# Interface changes in an antibody Fv modelled against a DUF1540 protein

The target was the DUF1540 domain-containing protein from Nocardia ignorata.

Target sequence: MAGLVFKCTVSDCSYNHDGCHAYAINVADNNGSADCGTFIPLSIKGGLDTVTSMVGACQRADCLHNRHLECAASDTHVGPGEGEHTARCLTYSAR

Starting Fv: VH: QVQLVQSGAEVKKPGSSVKVSCKASGGTFSRYVISWVRQAPGQGLEWMGGIFPLRGSTNYAQKFQGRVTITADESTSTAYMELSSLRSEDTAVYYCARLAPGRKKALDIWGQGTMVTVSS VL: DIQMTQSPSTLSASVGDRVTITCRASRDIEEYVAWYQQKPGKAPKLLIYLASRLQSGVPSRFSGSGSGTEFTLTISSLQPDDFATYYCQQRYINSPFTFGGGTKVEIK

This is the structural model for those sequences.
């Protein structure tokens, strides 16, 4: 299972231009939220034009899909977090 | 810019196996998701499986599970598809293709195809 | 697996005709449909992704529409270069790729 980023709907992320173009994303723990720690809210777009993004690390060890701090889900999706300029893994599922 | 070049046509006997190569140029090969798609003469397109070389992870269509092996060699930027226990119905053109970046979920770059003929 | 039912299987048309091809998915796949053109002896070529977005280098006479379970590919004014077979494809979340059966567009 590759942990591919299937989609990201956080349009103000600098890595998101028709999907995530980050080399990899980190899923962080933010007060119980499974946040995308790679989120960058700059006015410019960046990332790698030829890369299919994946979850490189996941700090939510309580997630059903977490294996050895990696993501075992085949596809993941990222959406708006609780606050402005935040993003979270919507694939997160507590064990 | 990014190209996929496949190995040449093969003629095989039933019960044997075939290994088709797909060499990538351009980009960062380890980050490509490479799929294999076949097409029997006069038929439609059929996904066989794929590989993500960075993780070494593979996924196979259920129909081919147990007969297909997909591998990658990062040092040569080459993916391989091996199909075993060949039968006449495996006669087809075999394509490799790259999953487009972002959320397109489409195959944007295709190899030229490799004809594999299985005959007795 | 998600089935893609494509119609018609064969279509006869003349240069200048408006051509419409449909695909139905066996379940809701949002906009995750691509369309390909394939000419004899050649690999498929991506035309449309995300149901309606035109791939770079594809002529604007090609367009796509739909979401959910029903999708169409339209060629607004058929050109001689457009006589080919067309396939829809889905790759929805946690699904293997599946293709429609194809539509052969032939000269009338």
């Amino acid at each position: 299972m590759a942990g591919l980023v299937f989609k990201c709907t956080v349009s103000d992320c600098s890595y998101n231009h028709d999907g995530c173009h980050a080399y990899a994303i980190n899923v962080a723990d933010n007060n119980g939220s499974a946040d995308c720690g790679t989120f960058i809210p700059l006015s410019i777009k960046g990332g790698l034009d030829t890369v299919t993004s994946m979850v490189g690390a996941c700090q939510r060890a309580d997630c059903l899909h977490n294996r050895h701090l990696e993501c075992a889900a085949s596809d993941t999706h990222v959406g708006p977090g609780e606050g402005e300029h935040t993003a979270r893994c919507l694939t997160y599922s507590a064990r | 810019q990014v190209q996929l070049v496949q190995s040449g046509a093969e003629v095989k006997k039933p019960g044997s196996s075939v290994k088709v190569s797909c060499k990538a140029s351009g980009g960062t090969f380890s980050r490509y998701v490479i799929s294999w798609v076949r097409q029997a003469p006069g038929q439609g397109l059929e996904w066989m499986g794929g590989i993500f070389p960075l993780r070494g992870s593979t996924n196979y269509a259920q129909k081919f599970q147990g007969r297909v092996t997909i591998t990658a060699d990062e040092s040569t930027s080459t993916a391989y598809m091996e199909l075993s226990s060949l039968r006449s119905e495996d006669t087809a053109v075999y394509y490799c293709a790259r999953l487009a970046p972002g959320r397109k979920k489409a195959l944007d770059i295709w190899g030229q195809g490799t004809m594999v003929t299985v005959s007795s | 697996d998600i089935q893609m039912t494509q119609s018609p299987s064969t279509l006869s048309a003349s240069v200048g005709d408006r051509v419409t091809i449909t695909c139905r998915a066996s379940r809701d796949i949002e906009e995750y449909v691509a369309w390909y053109q394939q000419k004899p002896g050649k690999a498929p070529k991506l035309l449309i992704y995300l149901a309606s977005r035109l791939q770079s280098g594809v002529p604007s006479r090609f367009s796509g529409s739909g979401s959910g379970t029903e999708f169409t590919l339209t060629i607004s004014s058929l050109q001689p270069d457009d006589f080919a077979t067309y396939y829809c494809q889905q790759r929805y979340i946690n699904s293997p790729f599946t293709f429609g059966g194809g539509t052969k567009v032939e000269i009338k």

All structures and binding outcomes described here were computed predictions, not measurements.

## CDR-H2, CDR-L1 and CDR-L3

The first design combined heavy-chain (HC) F52Y with light-chain (LC) Y32R, each chain numbered sequentially. HC F52 had packed against target L4 and M54, and LC Y32 against target F6. With these changes, the binder was predicted to bind less avidly than the starting Fv, which remained the best design so far. No reliable pose emerged; added polarity may have suited these hydrophobic patches poorly.

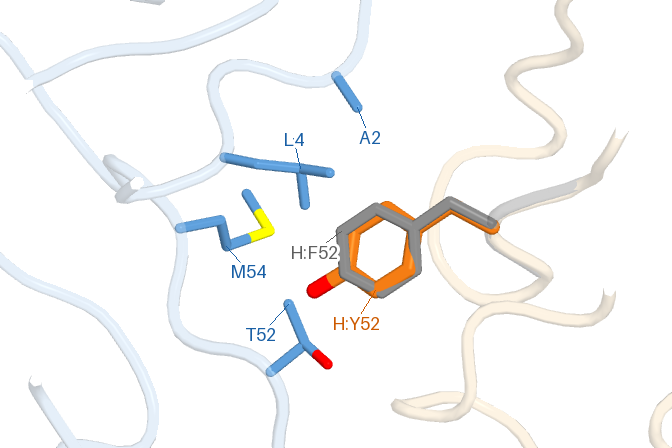
HC F52Y overlaid on the earlier pose near target L4 and M54, with the old side chain gray, the new one orange and target residues blue. Each close-up shows one of several predicted models, with close polar atoms joined by dashes; the description keeps to bonds found in a majority of the models.

LC I93V+N94E altered CDR-L3, where I93 had rested on target F6 and D75, and N94 had hydrogen-bonded to target S74 and the D75 backbone. When introduced, the pair greatly impaired predicted binding and left the pose uncertain. Glutamate may have lost those bonds and repelled target D75.

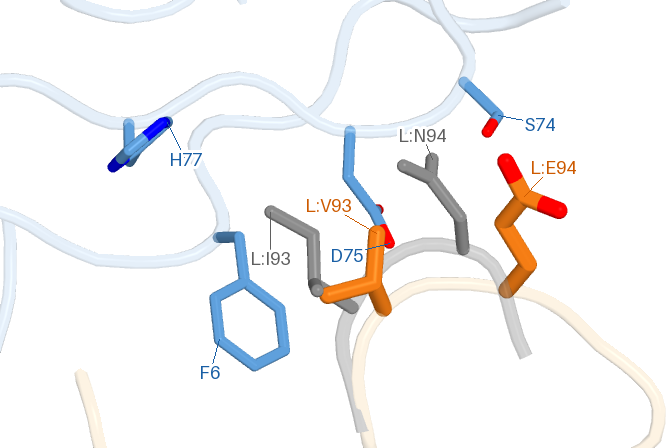
LC I93V+N94E overlaid near target F6, S74 and D75.

LC I93E+N94D replaced the same packing and hydrogen-bonding residues with acids. With both installed, the Fv was expected to be an inferior binder. It could not be placed confidently, perhaps because two negative charges were unfavorable beside target D75.

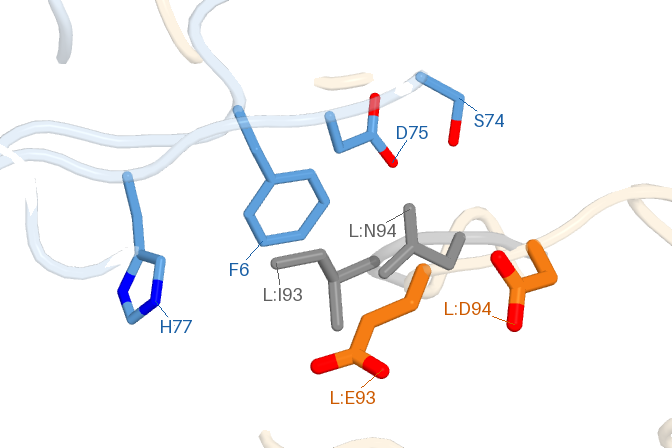
LC I93E+N94D overlaid near target F6, S74 and D75.

LC Y92P+N94G removed the asparagine side chain along with a tyrosine that had grazed target F6 and D75. Following these changes, the modelled complex showed impaired binding and no dependable geometry. Proline restricts a backbone and glycine loosens it, so either could have reshaped the loop.

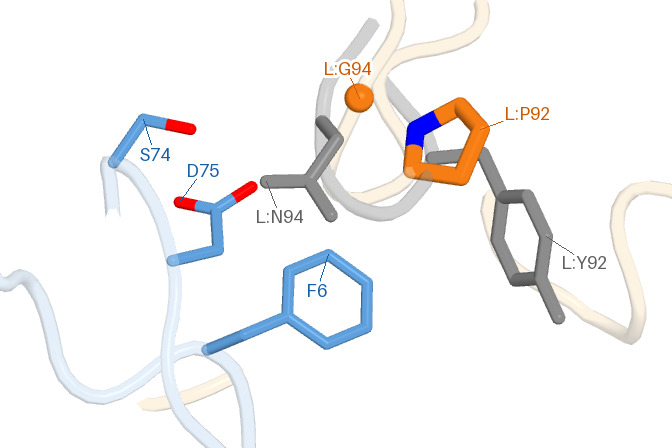
LC Y92P+N94G overlaid near target F6, S74 and D75.

## The heavy-chain loops and the surface around target F6 and D75

In HC G27L+V33Y, the glycine had made no lasting contact, whereas the valine had packed against target L4 and T52. With this pair, the binder was predicted to bind about as before, and neither change was kept. HC L27 made no stable contact and Y33 only brushed target T52. A new backbone bond between HC R31 and target T52 may have helped offset losses elsewhere.

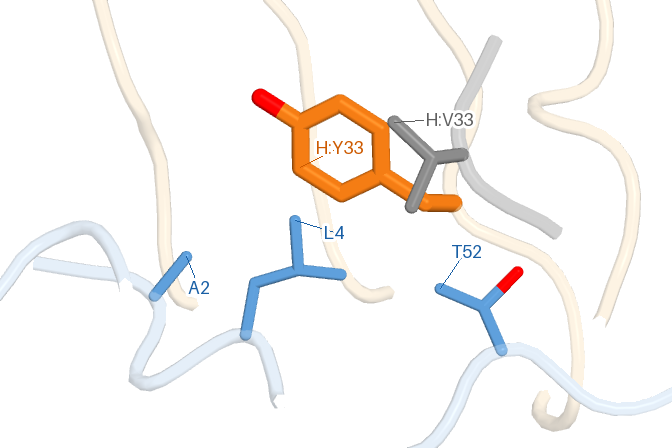
HC V33Y near target A2, L4 and T52.

LC N94T alone replaced the hydrogen-bond partner of target S74 and D75. Its introduction severely impaired computed binding, with no credible pose. Threonine is also polar, but shorter and branched, which suggested that the reach and geometry of asparagine mattered.

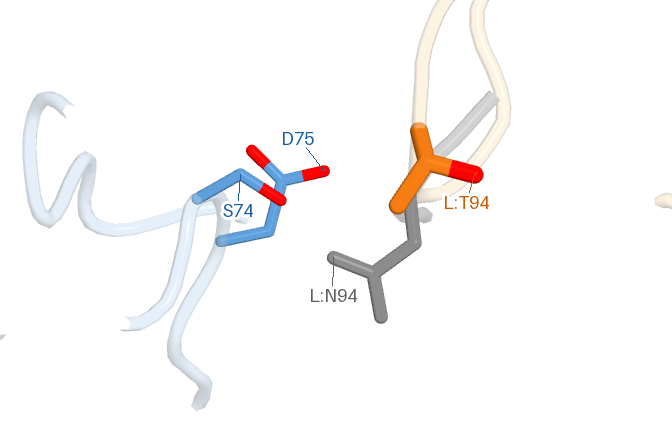
LC N94T overlaid near target S74 and D75.

LC E30Y+Y32I replaced a glutamate salt-bridged to target K7 and the tyrosine lying against target F6. With these installed, the Fv was predicted to be a poorer binder, and its placement was unresolved. Loss of either the charge pair or the aromatic packing could have been responsible.

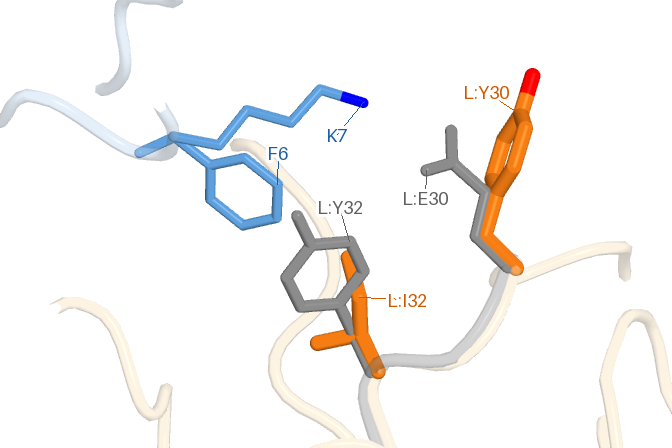
LC E30Y+Y32I overlaid near target F6 and K7.

HC L54F + LC E30L enlarged a leucine that had skimmed target M54 and removed the acidic partner of target K7. The resulting complex showed weaker predicted binding, without a trustworthy pose. Loss of the salt bridge was a plausible cause, although this design did not isolate it.

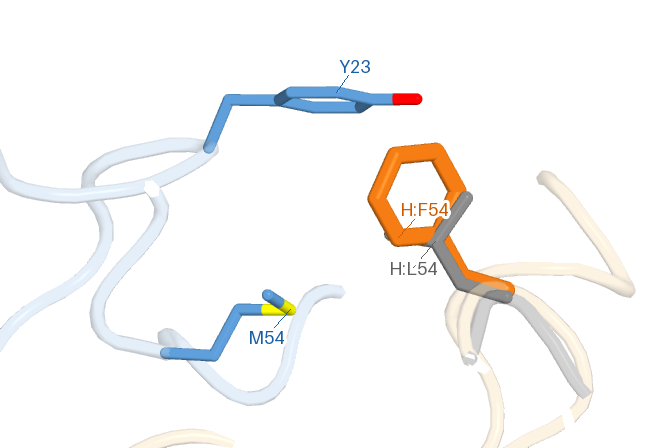
HC L54F overlaid near target Y23 and M54.

In HC R31N + LC I93E, the arginine had bonded to the target Y23 backbone and leaned on Y23 and V51, while the isoleucine had contacted target F6 and D75. Together, the changes sharply impaired modelled binding and gave no reliable structure. Asparagine may have been too short, or glutamate unwelcome beside target D75.

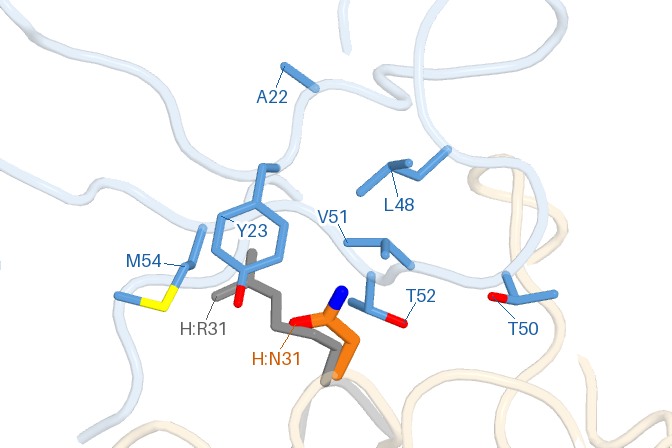
HC R31N overlaid near target Y23, V51 and T52.

LC I93V alone trimmed a carbon from the side chain touching target F6 and D75. With valine installed, the Fv was expected to be an inferior binder. Its new contacts were uncertain, but the result suggested that the patch needed the full reach of isoleucine.

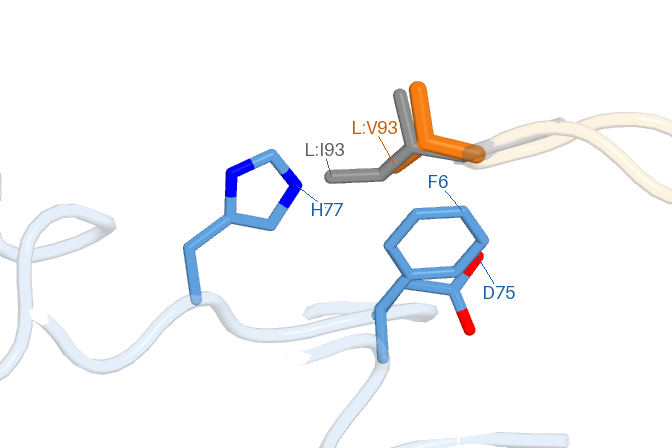
LC I93V near target F6, D75 and H77.

LC Y92L replaced the tyrosine at the fringe of target F6 and D75. Following this change, the complex showed impaired predicted binding and no settled pose. The tyrosine's faint contacts did not explain the loss.

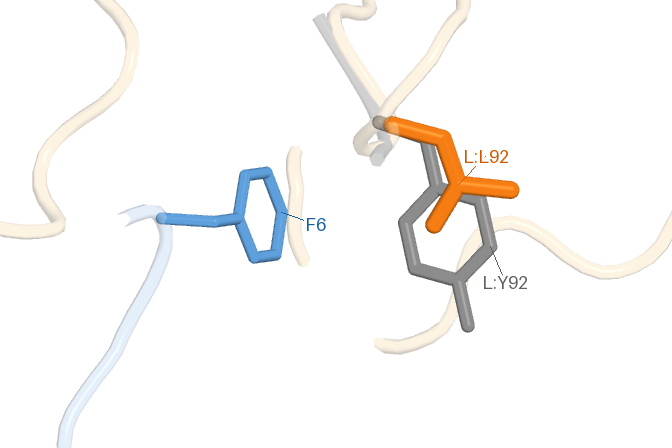
LC Y92L overlaid near target F6.

HC K104Y + LC Y92L repeated that change and also replaced a CDR-H3 lysine that had lightly touched target D18. With both, the binder was predicted to bind far less avidly and could not be positioned reliably. The drop exceeded that of LC Y92L alone, possibly because positive charge near target D18 was useful.

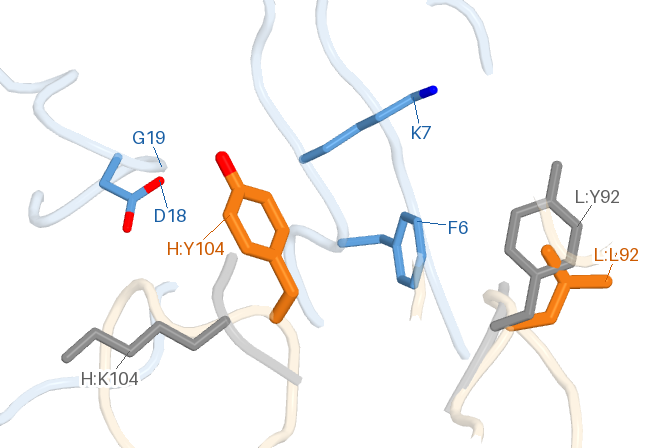
HC K104Y + LC Y92L overlaid near target F6, K7 and D18.

## CDR-H2, CDR-L2 and the CDR3 loops

HC L54F+N59F placed two rings in CDR-H2, where L54 had scarcely reached target M54 and N59 had lacked a steady partner. With this pair, the binder was predicted to bind more avidly, and it became the best design so far. HC F54 packed against target M54 and HC F59 against target A2, while HC S57 gained a bond to the target M1 backbone. Greater hydrophobic burial probably helped, though neither ring could be credited alone.

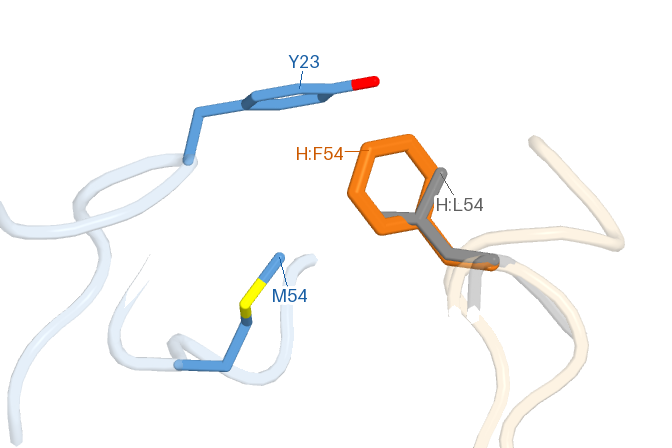
HC L54F near target Y23 and M54.

On that background, LC R53S+N94F replaced an arginine salt-bridged to target D18 and the asparagine whose backbone bonded to target D75. When introduced, these changes greatly impaired predicted binding and were discarded. The pose was indeterminate; the lost charge pair, a bulky ring at LC 94, or both may have been at fault.

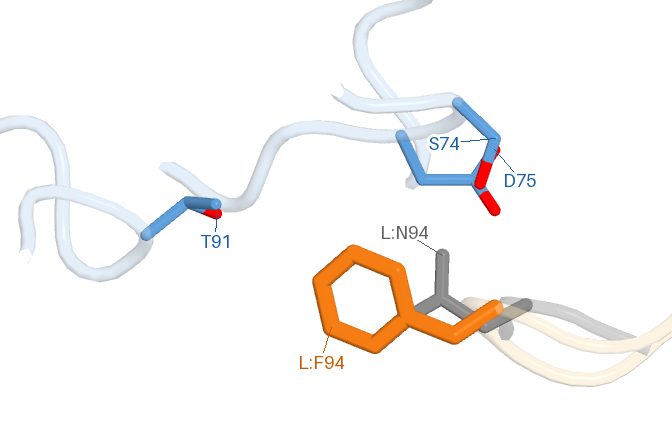
LC N94F near target S74, D75 and T91.

HC K105A truncated a CDR-H3 lysine that had lain against target F6 and bonded to its backbone. With alanine installed, the Fv was predicted to be a far superior binder, and the change was carried forward. Alanine hardly met target F6, but HC R31 gained packing against target V51 and M54, and HC F52 against target A2. Removing a long, charged side chain may have lowered the cost of burial and let the other loops settle closer.

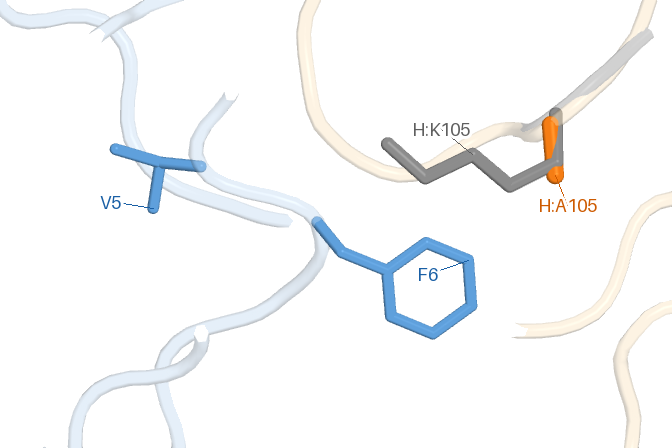
HC K105A near target V5 and F6.

## CDR-H1 and CDR-L3

HC R31K+Y32N came next. The arginine had bonded to the backbones of target Y23 and T52 and packed against Y23, V51 and M54; the tyrosine had only grazed target T50. Following these changes, the modelled complex showed improved binding, and both were retained. HC K31 kept the bond to target Y23 and paired backbones with T52. HC N32 bonded to the target T50 backbone, and HC T28 newly engaged target T50 and V51. The smaller residues may jointly have improved the loop's fit.

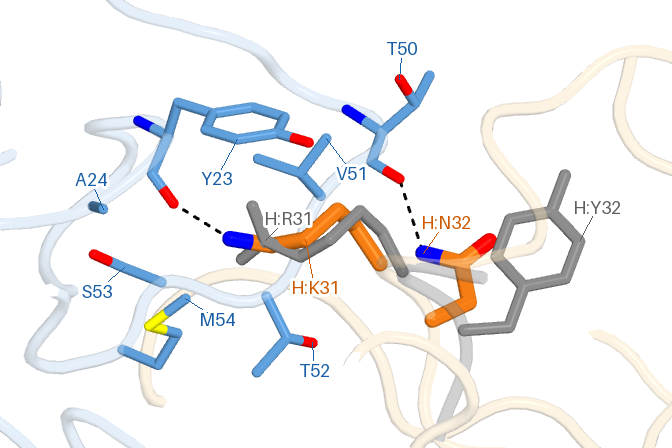
HC R31K+Y32N near target Y23, T50, V51 and T52.

LC I93W enlarged the isoleucine, which by then contacted target F6, D75 and H77. With tryptophan, the binder was expected to bind less avidly than the best design so far, so isoleucine stayed. The ring kept those partners and added target T76 and T91. The contacts thus did not explain the loss, although the extra bulk may have strained the fit.

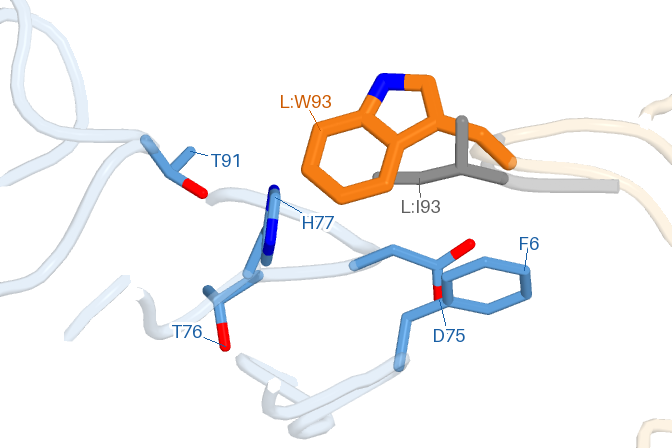
LC I93W near target F6, D75, T76, H77 and T91.

HC K31L replaced the lysine that had bonded to the target Y23 backbone and rested on Y23 and V51. Its introduction strongly impaired predicted binding, and it was not kept. Leucine preserved the packing and the backbone pairing with target T52 but lost the Y23 bond, while HC T28 lost its hold on target T50 and V51. Alongside the arginine and asparagine designs, this suggested a need for a long, positively charged hydrogen-bond donor.

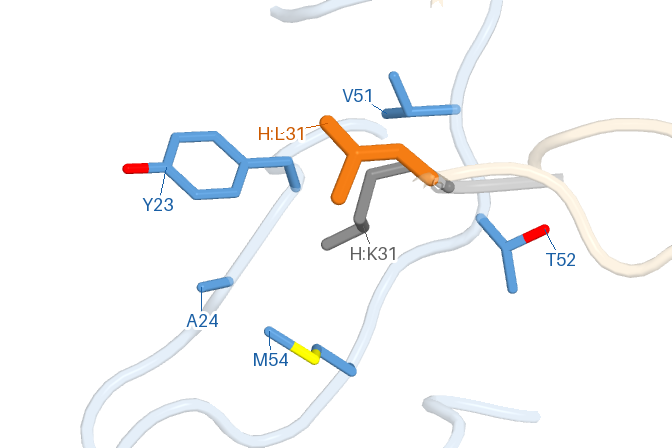
HC K31L near target Y23, V51 and T52.

## The whole interface

The best design overall carried HC R31K+Y32N+L54F+N59F+K105A with an unchanged LC. Its interface was modelled with confidence, and it was predicted to bind far better than the starting Fv.

Final Fv: VH: QVQLVQSGAEVKKPGSSVKVSCKASGGTFSKNVISWVRQAPGQGLEWMGGIFPFRGSTFYAQKFQGRVTITADESTSTAYMELSSLRSEDTAVYYCARLAPGRKAALDIWGQGTMVTVSS VL: DIQMTQSPSTLSASVGDRVTITCRASRDIEEYVAWYQQKPGKAPKLLIYLASRLQSGVPSRFSGSGSGTEFTLTISSLQPDDFATYYCQQRYINSPFTFGGGTKVEIK

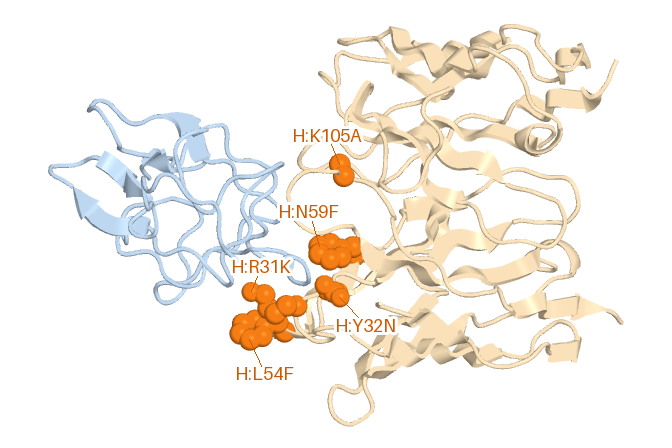
The final complex, with the target pale blue, the binder pale orange and side chains that differ from the start as orange spheres.

On the HC, the predictions favored phenylalanines at 52, 54 and 59 over the hydrophobic target residues A2, L4 and M54. They also favored lysine at HC 31 together with asparagine at 32, bonding to the target backbone at Y23, T50 and T52, and a small alanine at HC 105 beside target F6.

On the LC, they favored isoleucine at 93, where both smaller and larger side chains fared worse, asparagine at 94 and tyrosine at 92, with Y32 retained against target F6. Salt bridges completed the modelled interface, joining HC R55 to target E70, and LC E30, R53 and R91 to target K7, D18 and D75, respectively.

The predictions disfavored leucine at HC 31 and even a similarly polar substitute for LC N94. Acids near target D75 and removal of the salt bridges to target K7 or D18 also appeared best avoided, although that evidence came only from paired changes.